Substitutions in a minibinder against a CoA-binding protein

The target was a CoA-binding protein from a Planctomycetota bacterium, or possibly one domain of it: MPQADSVQILKDCRTLAIVGLSNNPERVSNSVCAYMRQHGYRIIGVNPNYPEVFGETCYPSLSEMPKEVRDEVELVVVFRRPEEVPELLTECADLGLSKVWLQLGVASVVALEIAEKRNLEIVEEQCLMVVHSLYSSP

The starting design was a 64-residue minibinder: SEEERRERERKIRGMIHELEEFIKFVEAMLARGGDDDDDDDEFSKTEYIRAARKRIAMYRRLLQ

In silico complex, binder last:
């Protein structure tokens, strides 16, 4: 099974790069990441549409993130339509960002084939907030 | 083995439960009003619910 242990990843990772993070609180991506931020996760937005999210710099792409910031990223989380994901996973692999969480609706056969070929550690079709709330309860 | 089968089925039921909780979350967002905006970059709330339900249906078939 290519799926990584999602609970363990959330226990081990604190700095998350969120590809496709919206600045709009009515979007699922924003609401999920607001929850994670309230629970001690550092959220770094990656979206060319916004200069900032949650008062922090939002970068246009993973590649345009300064190396010193990118080196702090422990998990890449993806809120993108599936057509965009294969190119993104290739970018992750090229940058040495080996842990990737694909939110609901994001995965595809092509994306999972790239993840396997490039030895990416993938969580597929799970929600960060739901996994955290169910398994990290006080 | 039978133990391996039981563990696999327990994981699948857990995944279904997670998806059901996600749907409740998104439905609560819809209930607060506001538009279900289209966005080329991210699924709408309705699209998220549809994707989750499709995944639940797939998992339920694996239990049968």
């Amino acid at each position: 099974m290519p799926q990584a242990d999602s609970v363990q990843i959330l226990k081990d990772c604190r700095t998350l790069a969120i590809v496709g993070l919206s600045n709009n609180p009515e979007r699922v991506s924003n609401s999920v990441c607001a929850y994670m931020r309230q629970h001690g996760y550092r959220i770094i937005g990656v979206n060319p549409n916004y200069p900032e999210v949650f008062g922090e710099t939002c970068y246009p792409s993973l590649s345009e993130m300064p190396k010193e910031v990118r080196d702090e990223v422990e998990l890449v989380v993806v809120f993108r339509r599936p057509e965009e994901v294969p190119e993104l996973l290739t970018e992750c692999a090229d940058l040495g960002l080996s842990k990737v969480w694909l939110q609901l609706g994001v995965a595809s056969v092509v994306a999972l084939e790239i993840a396997e070929k490039r030895n990416l550690e993938i969580v597929e079709e799970q929600c960060l907030m739901v996994v955290h709330s169910l398994y990290s309860s006080p | 083995s039978e133990e391996e089968r039981r563990e696999r089925e327990r994981k699948i039921r857990g995944m279904i439960h997670e998806l059901e909780e996600f749907i409740k979350f998104v439905e609560a967002m819809l209930a607060r009003g506001g538009d279900d905006d289209d966005d080329d970059d991210e699924f709408s709330k309705t699209e998220y619910i549809r994707a989750a339900r499709k995944r639940i249906a797939m998992y339920r078939r694996l239990l049968q």

The binder's first helix lay across a largely nonpolar surface that included target V28, L104, M129, V130 and L134. An acidic binder loop ran past target R27, S29 and R81, and the second helix reached target V28, R81 and E125. All structures and binding effects described here were predicted, and none was measured.

In trial 1, the E18->N/F22->L variant was compared with the starting design, and its predicted binding was about equivalent. Binder E18 had hydrogen-bonded to target Q126 and Y135, whereas the shorter asparagine bonded to the backbone of target V130. Leucine kept the phenylalanine's contacts with target C127 and V130 but lost V28 and L104. New packing by binder M15 and L19 may have compensated. The starting design remained the running best.

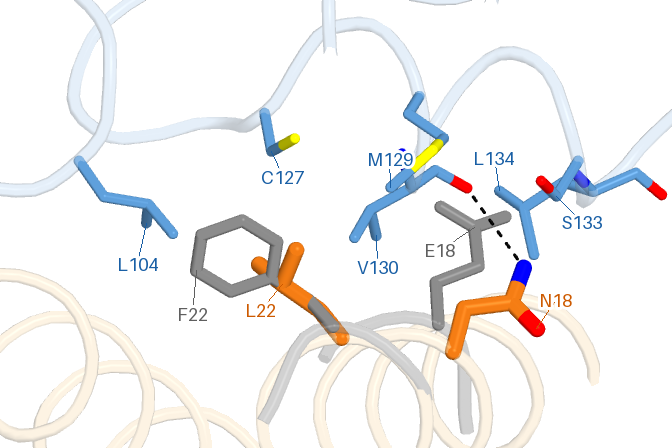
E18->N/F22->L near target L104, C127 and V130, with the old binder overlaid on the new pose, old side chains gray, new ones orange and target residues blue. Here and below, any dashes link polar atoms that lie close in one sampled model; some don't hold up in repeat predictions, and the text doesn't count them.

With D35->N/F43->Y in trial 2, predicted binding went up. Tyrosine preserved the ring's packing against target R81, P82 and G105 and added a hydrogen bond to the G105 backbone, something a phenylalanine side chain cannot do. Binder residue 35, which had only grazed target E26, now bonded to it through its backbone. Either substitution could have been responsible, and both were carried forward.

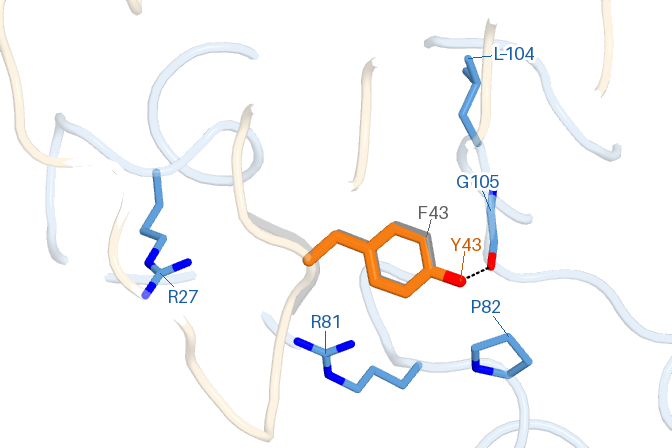
F43->Y beside target R81, P82 and G105.

In trial 3, F22->L/Y48->I was predicted to be highly detrimental relative to the running best. Leucine again lost target V28 and L104, and binder E18 lost its hydrogen bonds. Since F22->L had been tolerated in trial 1, suspicion fell on Y48->I or the combination, although isoleucine still touched target V28.

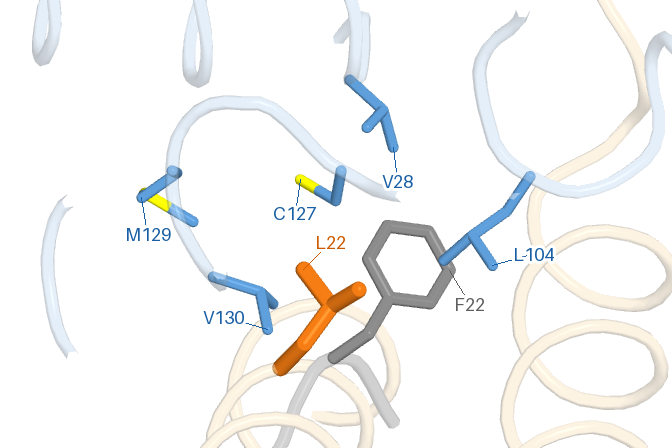
F22->L among target V28, L104, C127 and V130.

Trial 4 examined G14->A/D41->H, and modelled binding was essentially unaffected. Binder residue 14 stayed at the fringe, near target Y135. Binder D41 had bonded to target N49 while lying close to the like charge of target E84. Histidine instead bonded to E84, rested against target R80 and made a backbone hydrogen bond with target R81. Despite this plausible chemistry, the pair was not kept.

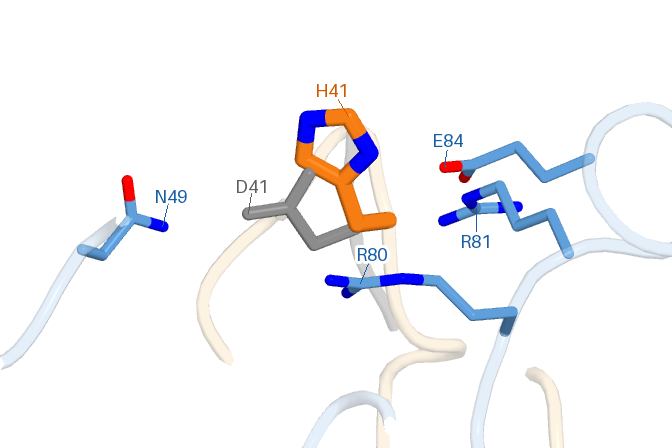
D41->H with target N49, R80, R81 and E84.

In the E21->F/D41->Q variant of trial 5, predicted recognition of the target roughly equalled that of the running best. Phenylalanine extended the contact at target L134 to V130 and S133. Glutamine bonded to target N47 in place of N49 and paired its backbone with target R81, while binder D40 lost its own bond to R81. Neither substitution was retained.

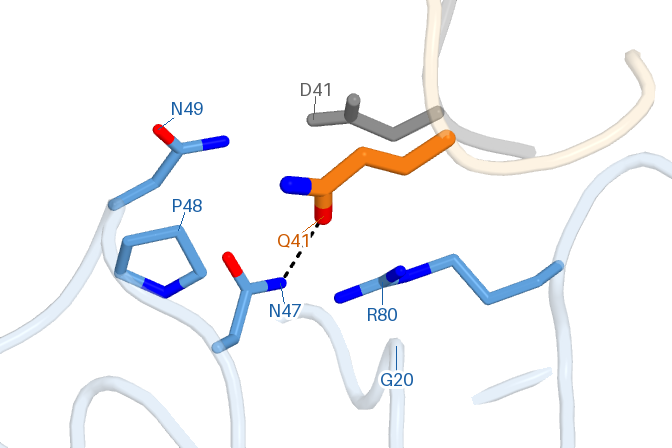
D41->Q near target N47, N49 and R80.

In trial 6, E18->T/E42->K was set against the running best, and its computed binding was far worse. Binder E42 had hydrogen-bonded to the side chain and backbone of target S29. Lysine lost those bonds and brought a positive charge close to target R27. Threonine meanwhile gave up the bonds to target Q126 and Y135, so both substitutions probably contributed.

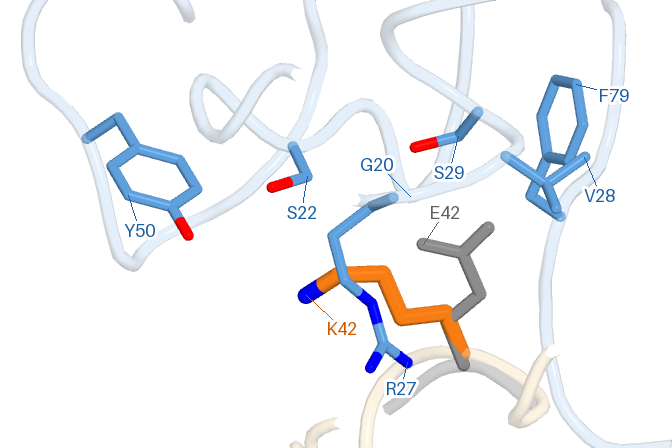
E42->K beside target R27, V28 and S29.

Predicted binding went down with F25->L/E47->D in trial 7. Binder F25 had covered target S31, V32 and M129, but leucine reached only M129. Aspartate, one methylene shorter than glutamate, lost the salt bridge to target R81. Each substitution kept the general character of the side chain while sacrificing reach.

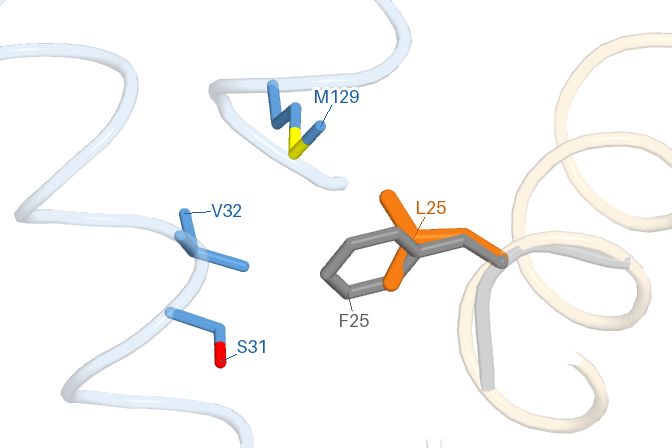
F25->L facing target S31, V32 and M129.

In trial 8, E18->D/D39->N was expected to be about neutral for binding. Aspartate held the hydrogen bond to target Y135 but not that to Q126, suggesting that the latter was dispensable here. Binder residue 39 lost its backbone bond to target R81, and its loop neighbours exchanged partners. The running best was unchanged.

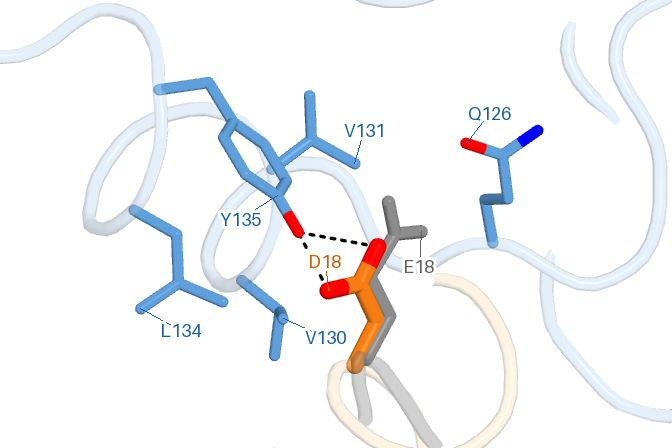
E18->D near target Q126, V130 and Y135.

Trial 9 examined A52->W/R55->K, which diminished predicted binding. Lysine gained a salt bridge with target E125, against which arginine had packed. Tryptophan, however, found no stable contact, and binder L19 and F22 both lost target L104. The large ring may have disturbed the packing where alanine had only brushed L104.

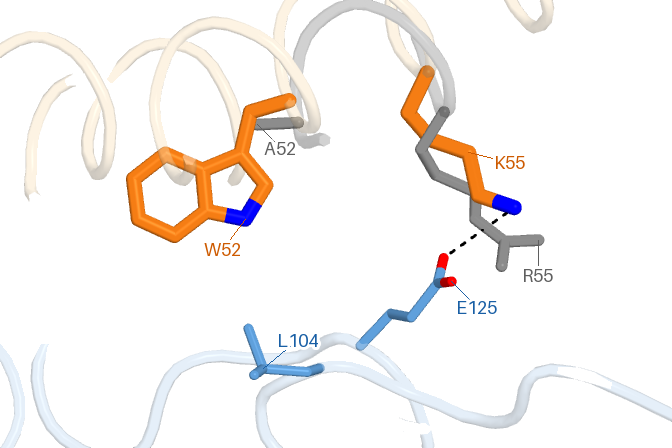
A52->W/R55->K with target L104 and E125.

In the D41->E/E42->Q variant of trial 10, modelled recognition was poorer than in the running best. Binder E41 kept the bond to target N49 and added a backbone bond with target R81. Glutamine still bonded to the side chain of target S29 but traded the S29 backbone for that of target G20. A carboxylate may suit this spot beside target R27 better than a neutral amide, though the trial did not isolate that change.

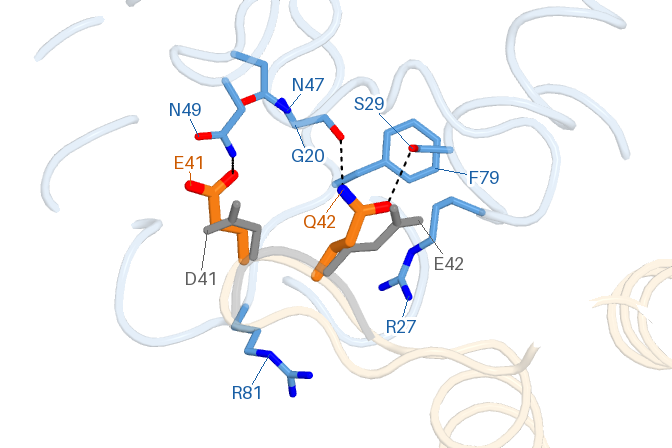
D41->E/E42->Q among target G20, R27, S29, N49 and R81.

In trial 11, the M29->W/E47->D variant was computed to bind about as well as the running best and was not kept. Tryptophan added target R27 to the methionine's contacts with target E26, V28 and S31, while aspartate again lost target R81. This pointed to F25->L as the likelier cost in trial 7, unless tryptophan was offsetting the missing salt bridge.

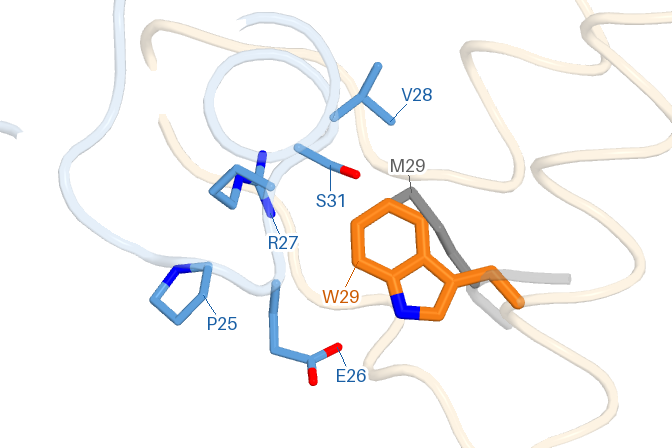
M29->W against target E26, R27, V28 and S31.

With E18->Y/Y43->D in trial 12, predicted binding fell sharply. The variant could not be placed reliably on the target, so its new contacts were unknown. The substitutions removed both the glutamate that had bonded to target Q126 and Y135 and the ring that had rested on target R81, P82 and G105, plausibly loosening two separate anchors.

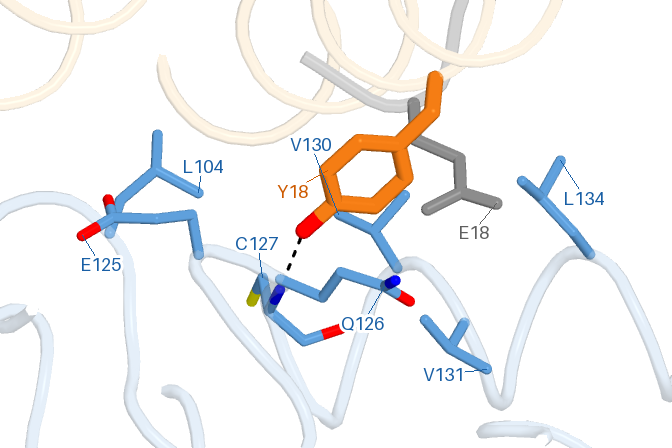
E18->Y with target Q126, V130 and L134.

In trial 13, E21->K/A52->W was predicted to be strongly detrimental. Lysine lost the glutamate's contact with target L134. Tryptophan this time lay against target V28 and L104, but binder M15 and E18 lost target Q126, and E18 also lost its bond to target Y135. As in trial 9, bulk at binder position 52 may have unsettled the first helix.

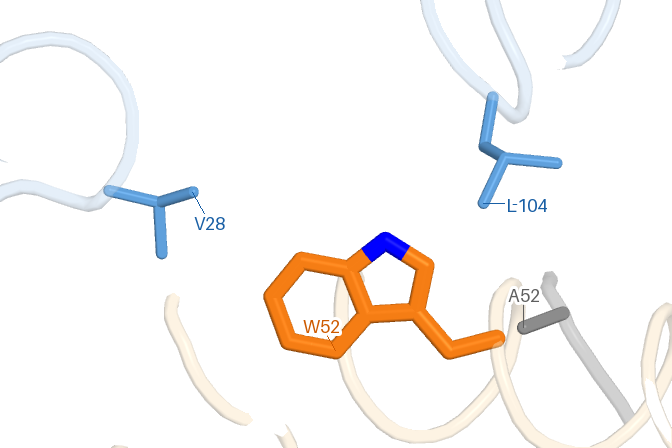
A52->W beside target V28 and L104.

Trial 14 examined M15->L/D41->G, and predicted binding was enhanced. Leucine touched target Q126, as methionine had. Glycine gave up the bond to target N49, removed the negative charge near target E84 and formed a backbone hydrogen bond with target R81. Histidine and glutamine had done as much in variants that gained nothing, so the contacts alone did not explain the result. Glycine's backbone freedom or the leucine may have mattered, and both substitutions entered the running best.

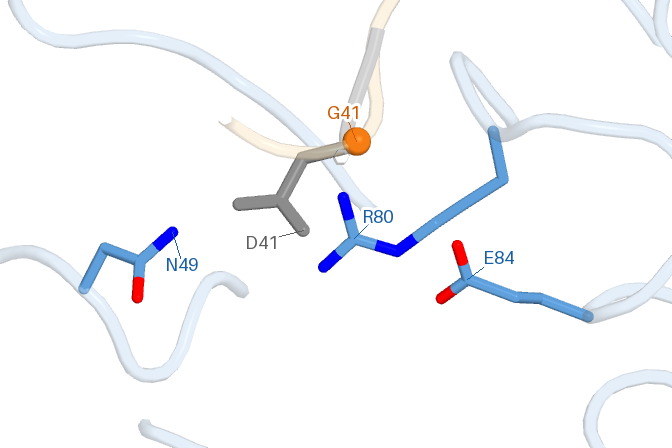
D41->G near target N49, R80 and E84.

In the M29->A/E42->L variant of trial 15, predicted recognition was poorer than in the new running best. Alanine lost the methionine's packing against target E26, V28 and S31. Leucine touched target G20 and F79 but could reproduce neither the glutamate's hydrogen bonds to target S29 nor its salt bridge with target R27. Either loss could have accounted for the decline.

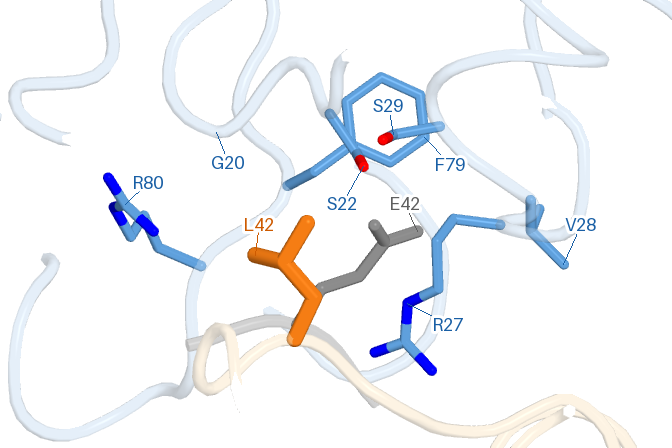
E42->L among target G20, R27, S29 and F79.

In trial 16, Y48->L/A52->L was compared with the running best, and its predicted binding was much worse. Binder L52 packed against target L104, but L48 lost the tyrosine's contact with target V28, and binder Y43 lost its bond to target G105. Together with trial 3, this suggested that an aliphatic side chain was a poor replacement for Y48, although added bulk at position 52 was also suspect.

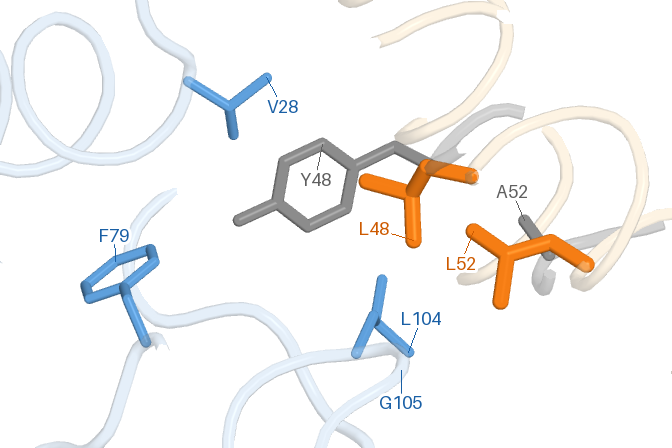
Y48->L/A52->L near target V28, L104 and G105.

The best design overall carried M15->L/D35->N/D41->G/F43->Y, had a confidently modelled interface and was predicted to bind better than the start: SEEERRERERKIRGLIHELEEFIKFVEAMLARGGNDDDDDGEYSKTEYIRAARKRIAMYRRLLQ

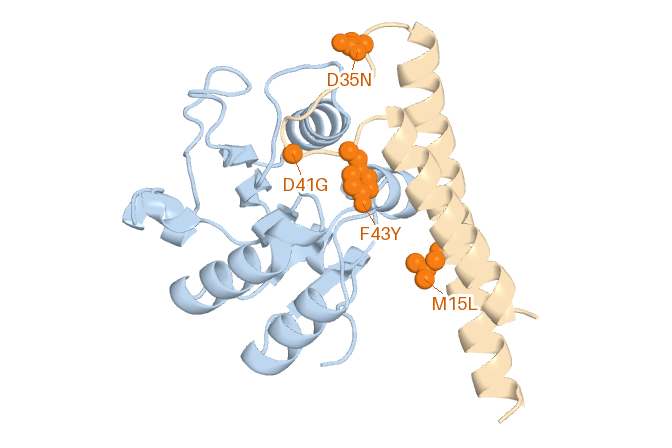
The final complex, with the target pale blue, the binder pale orange and side chains that differ from the start as orange spheres.

The predictions favored a binder that covered the target's nonpolar surface with large hydrophobic side chains: binder F22 over target V28, L104, C127 and V130, binder F25 against target M129, and binder M29 and Y48 against target V28. Among the polar contacts, they favored an acid at binder position 18 facing target Y135, a glutamate at 42 facing target R27 and S29, and a tyrosine at 43 that could both pack and bond to the backbone of target G105. Binder L15, N35 and G41 also accompanied the predicted gains.

The predictions disfavored variants with a neutral or positive residue at binder position 42, an aliphatic residue at 25 or 48, an aspartate at 43, or a bulky replacement for A52. Because the substitutions came in pairs, each of these preferences remained an inference.